# Designing a nanobody against a PTS EIIB domain

The target is a PTS EIIB type-4 domain-containing protein from Bacillota.

Target sequence: MSTKIKLARIDKRLLHATVALNWNQFIDADNVLIVDPDYVNDPFIADVMQLCLPKTMKVKIFSIEQFLEYINEGRNIKAMVIFPNLSVACDAVKAGFRTKEIQMPYPASRMMIKSLSDYFSEEDIEKIRYIQSQGIRMFFQTAPFDNKDYSIFKK

Starting nanobody (VHH): QVQLQESGGGLVQAGGSLRLSCAASGYTGGFDLMGWYRQAPGKEREFVAAIDKGGITVYADSVKGRFTISRDNAKNTVYLQMNSLKPEDTAVYYCAANDEERKPRTYWGQGTQVTVSS

The target's site combines a largely hydrophobic helix, carrying F44, I45, V48 and L51, with loops bearing K12, R13, H16, D36, D38 and Y39. Numbering is sequential along each chain, not by an antibody scheme.

Nothing here is measured; all structures and outcomes are predicted. Each trial mutates the incumbent, the best design so far.

## Trial 1

Problem: What is the expected effect of L33->V + A50->E + A96->V + N98->E on binding?

Solution: It is expected to diminish binding greatly. All four original residues touch target F44, and binder N98 also hydrogen-bonds to target Y39. The variant cannot be placed reliably. Burying carboxylates beside a phenyl ring may be costly, but no mutation is tested alone.

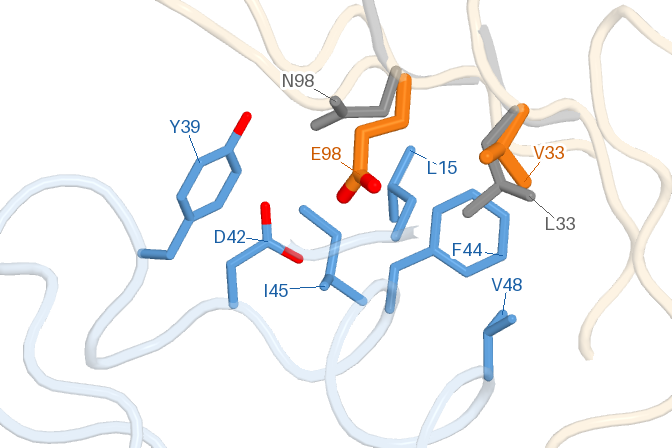
N98->E and L33->V overlaid on the earlier pose near target Y39, F44 and V48, with old side chains gray, new ones orange and target residues blue. Only one of the repeated predictions is pictured each time, with dashes for its possible hydrogen bonds; the discussion ignores those that don't recur across predictions.

## Trial 2

Problem: Does P104->R give better affinity than the incumbent has?

Solution: Yes, predicted affinity is better. Proline rests against target Y39; arginine keeps that contact and adds salt bridges to target D36 and D38. Its long, positive side chain apparently suits this acidic loop. The variant becomes the incumbent.

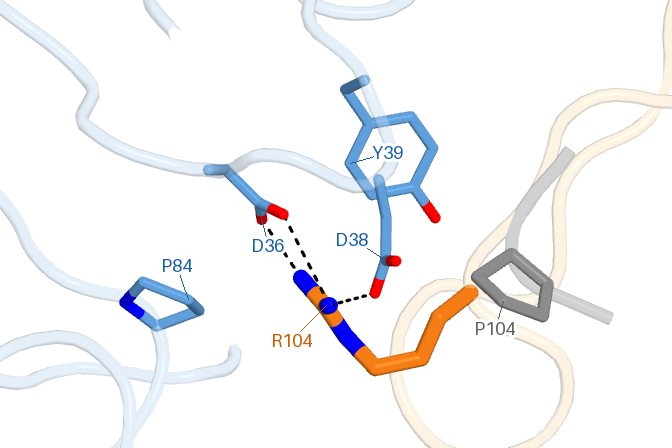
P104->R with target D36, D38, Y39 and P84.

## Trial 3

Problem: Is the G35->N + V58->M + Y59->K + T106->K variant worse at binding than the incumbent?

Solution: Yes, it is predicted to be far worse, with no dependable binding geometry. Binder T106 originally hydrogen-bonds to target D42 and touches F44, a close fit that lysine may not reproduce. The other mutations all border the target helix and could also contribute.

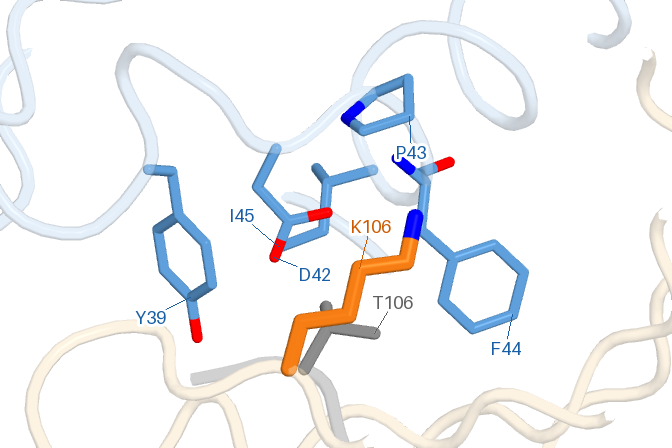
T106->K overlaid on the earlier pose near target D42, P43 and F44.

## Trial 4

Problem: Does G35->S + A50->L + E101->D + R105->D hurt binding?

Solution: Yes, it hurts predicted binding badly. In the incumbent, G35 and A50 lie beside target F44, E101 pairs with target K12, and the R105 backbone bonds to target Y39. Crowding at the helix or extra negative charge near the acidic loop could be responsible, but the variant's placement is too uncertain to tell.

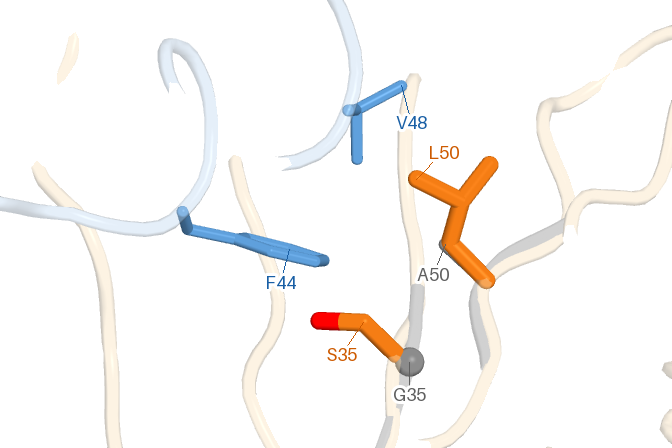
A50->L and G35->S overlaid on the earlier pose near target F44 and V48.

## Trial 5

Problem: How is G29->T + D32->E + D52->W + E100->L expected to affect binding?

Solution: It is expected to enhance binding, and all four mutations carry forward. Binder D52 only grazes target H16, whereas tryptophan covers H16, V48 and C52. Binder position 100 trades target L14 and L15 for R13 and Y39 while keeping I45. Binder position 32 moves from target H16 to R13, and position 29 makes no lasting contact. Added nonpolar surface plausibly helps, though the gain belongs to the group.

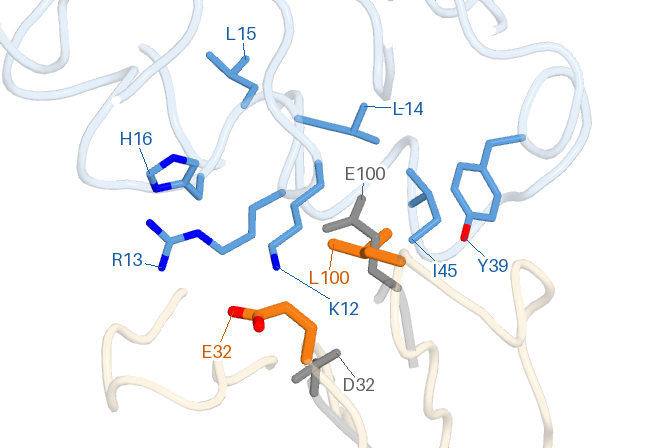
E100->L and D32->E with target R13, H16, Y39 and I45.

## Trial 6

Problem: Does W52->D improve on the incumbent's affinity?

Solution: No, computed affinity is poorer. Aspartate keeps none of tryptophan's contacts with target H16, V48 and C52, and binder E101 loses its salt bridge to target K12. This lone reversion suggests that the large ring contributes in its own right, and W52 stays.

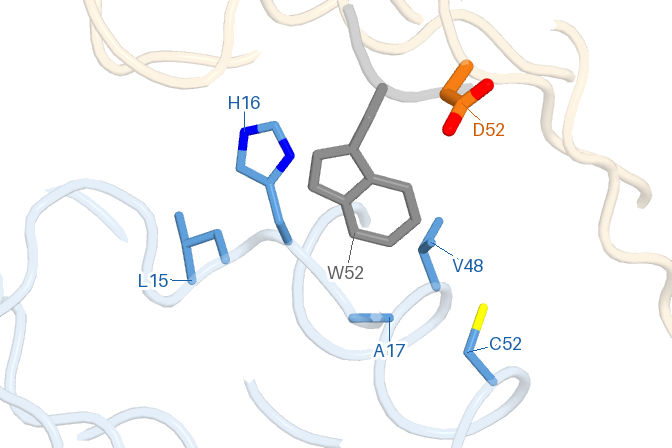
W52->D with target H16, V48 and C52.

## Trial 7

Problem: Does the E32->D + V58->I + L100->R + R104->P variant bind worse than the incumbent?

Solution: Yes, far worse in the prediction. Proline gives up the salt bridges to target D36 and D38, a likely cost given trial 2. Binder D32 loses target R13, and binder R100 touches target L15 instead of R13, Y39 and I45. Binder I58 keeps target L51 and adds C52. Their separate effects are unresolved.

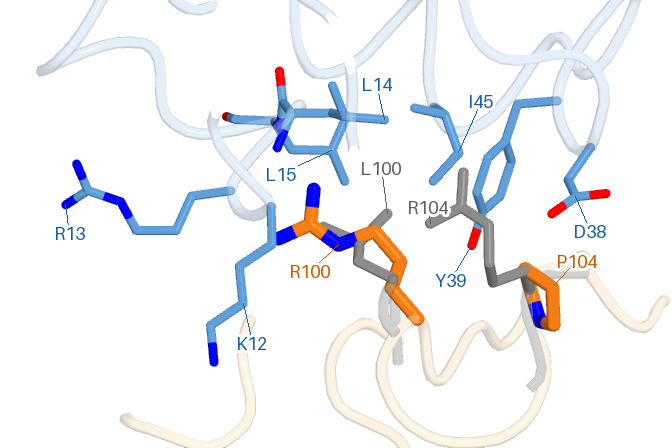
L100->R and R104->P with target R13, L15, D38 and Y39.

## Trial 8

Problem: Does G35->M hurt binding?

Solution: Yes, modelled binding suffers greatly. Glycine sits just within reach of target F44, while methionine brushes V48. Binder L33 loses target F44, and binder Y37 loses its hydrogen bonds to target P43 and D47. The added bulk probably displaces the helix.

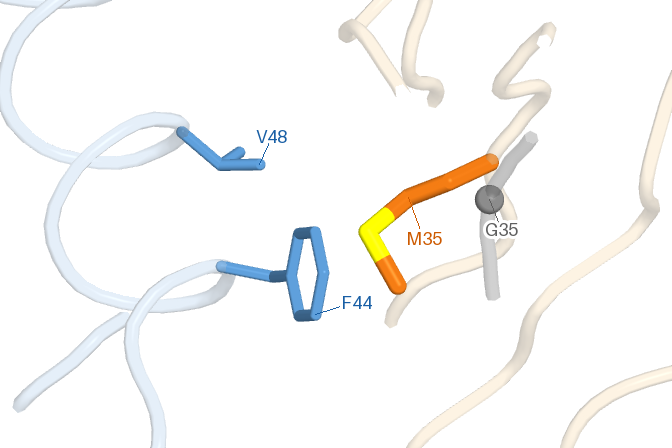
G35->M with target F44 and V48.

## Trial 9

Problem: In brief, what should V58->I do to binding?

Solution: It is expected to enhance binding, and the variant becomes the incumbent. Valine touches target L51; isoleucine reaches both L51 and V48. One extra carbon seems to improve the hydrophobic fit, even though binder F47 loses target V48 and binder W52 loses target C52. A useful mutation can thus hide in a losing group, as in trial 7.

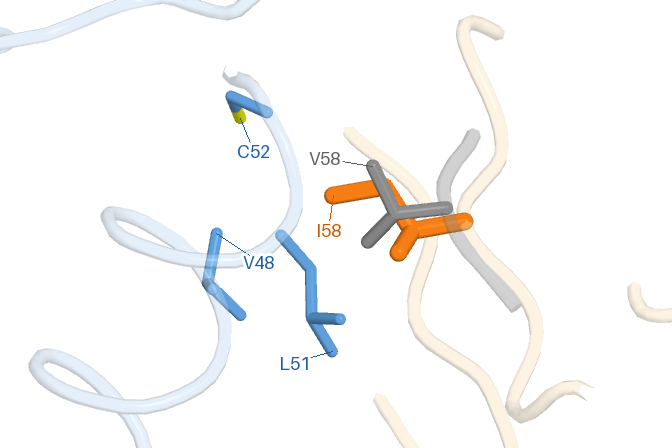
V58->I with target V48, L51 and C52.

## Trial 10

Problem: Does G30->S give better affinity than the incumbent has?

Solution: No, predicted affinity is about equal. Neither residue steadily engages the target, which may explain the tolerance. Binder L100 loses its contact with target I45 at no evident cost. The incumbent keeps glycine.

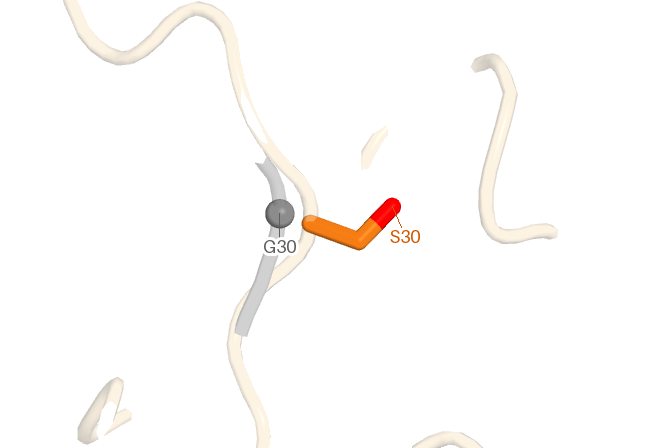
G30->S, with no target residue near enough to draw.

## Trial 11

Problem: Is the G35->S variant worse at binding than the incumbent?

Solution: Yes, it is computed to be far worse. Like methionine, serine skims target V48 instead of F44. Binder L33 again loses target F44, and binder Y37 loses its bonds to target P43 and D47. New contacts, including a bond from binder Y37 to the target F44 backbone, do not compensate. Apparently even a small side chain is too much here.

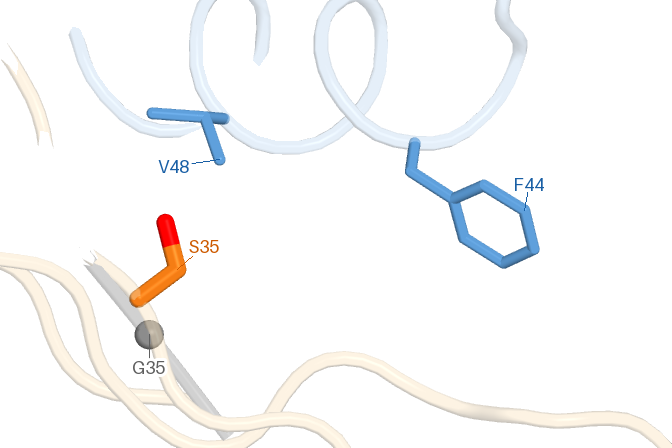
G35->S with target F44 and V48.

## Trial 12

Problem: Does L33->F + A50->I + I58->L + A96->L hurt binding?

Solution: Yes, predicted binding falls sharply. Binder positions 33, 50 and 96 all grow, and all lose target F44. F33 now meets target I45 and V48, I50 meets target V48, and L96 has no stable partner. Binder L58 retains only target L51. The enlarged residues may together crowd the space that holds the target's ring.

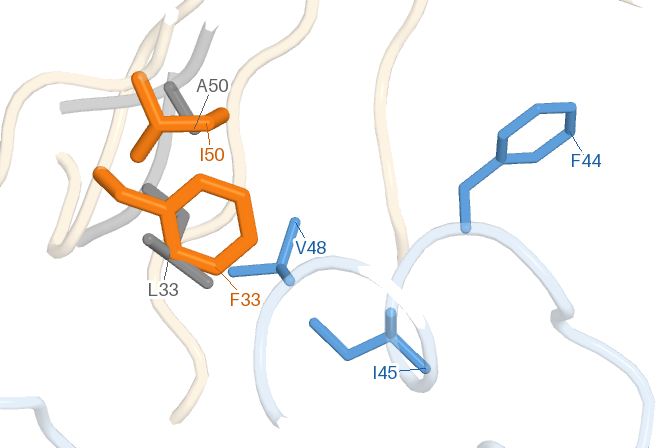
L33->F and A50->I with target F44, I45 and V48.

## Trial 13

Problem: What effect on binding is expected from L33->N + N98->S + L100->F + R104->N?

Solution: Binding is expected to diminish greatly, and no trustworthy complex emerges. The mutations replace the binder's leucines against the target helix, its hydrogen-bonding asparagine at target Y39, and its positive charge facing target D36 and D38. Any of these changes could matter.

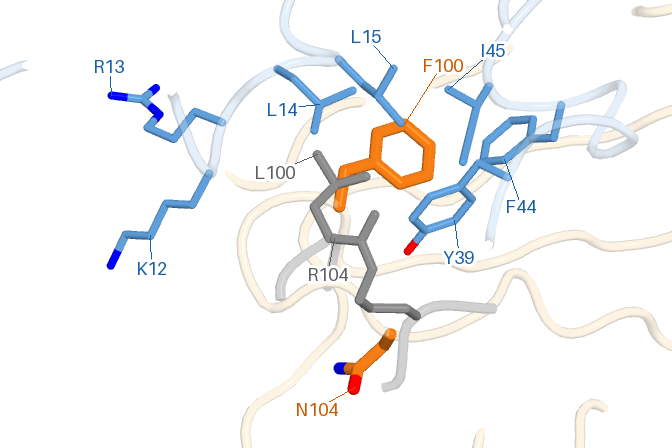
L100->F and R104->N overlaid on the earlier pose near target R13, Y39 and I45.

## Trial 14

Problem: Does K103->E improve on the incumbent's affinity?

Solution: No, modelled affinity is about the same. Neither side chain holds a target contact, which probably explains why reversing the charge matters little. Binder R104 gains a contact with target P84, but the incumbent stands.

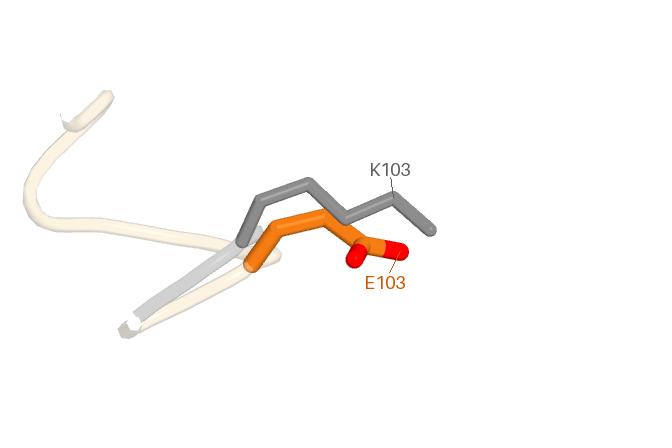
K103->E, with no target residue near enough to draw.

## Trial 15

Problem: Is the R104->M variant worse at binding than the incumbent?

Solution: Yes, it is predicted to be far worse. Methionine makes a backbone hydrogen bond to target Y39 but cannot form salt bridges with D36 and D38. Binder K103 takes over those partners, yet binder E32, W52 and N98 lose interactions with target R13, H16 and Y39, respectively. The charge seems to work best from position 104.

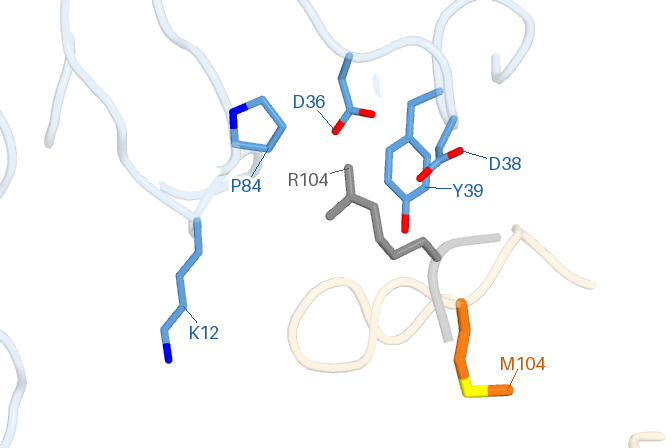
R104->M with target D36, D38 and Y39.

## The resulting design

The best design, from trial 9, carries G29->T + D32->E + D52->W + V58->I + E100->L + P104->R. It is predicted to bind far better than the start, with a confidently modelled interface.

Final sequence: QVQLQESGGGLVQAGGSLRLSCAASGYTTGFELMGWYRQAPGKEREFVAAIWKGGITIYADSVKGRFTISRDNAKNTVYLQMNSLKPEDTAVYYCAANDLERKRRTYWGQGTQVTVSS

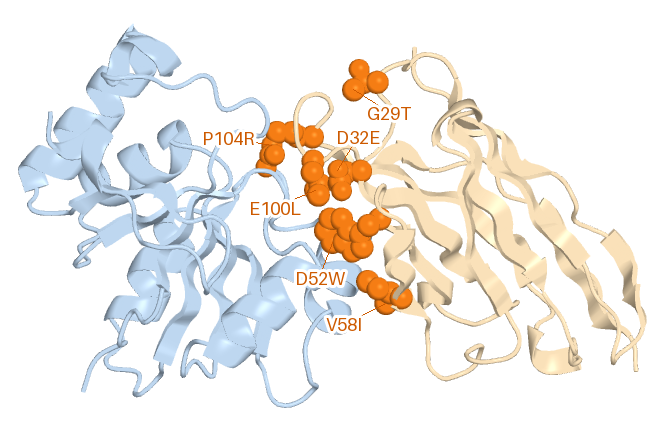
The final complex, with the target pale blue, the binder pale orange and side chains that differ from the start as orange spheres.

## What this target wants

The predictions favor a binder that leaves room for target F44. Binder L33, Y37, A50, A96, N98, T106 and W108 surround that ring, with glycine at 35. Binder Y37, N98 and T106 also supply hydrogen bonds to target D47, Y39 and D42, respectively.

Around this core, they favor arginine at 104 for the target's acidic loop, tryptophan at 52 against target H16, V48 and M49, and isoleucine at 58 against target V48 and L51. Binder E32 and L100 contact target R13, and binder E101 pairs with target K12, though none is tested alone.

The predictions argue against adding a side chain at 35, removing the charge at 104 or putting aspartate at 52. Extra bulk or charge around target F44 also looks unfavorable, although that evidence comes from combined mutations.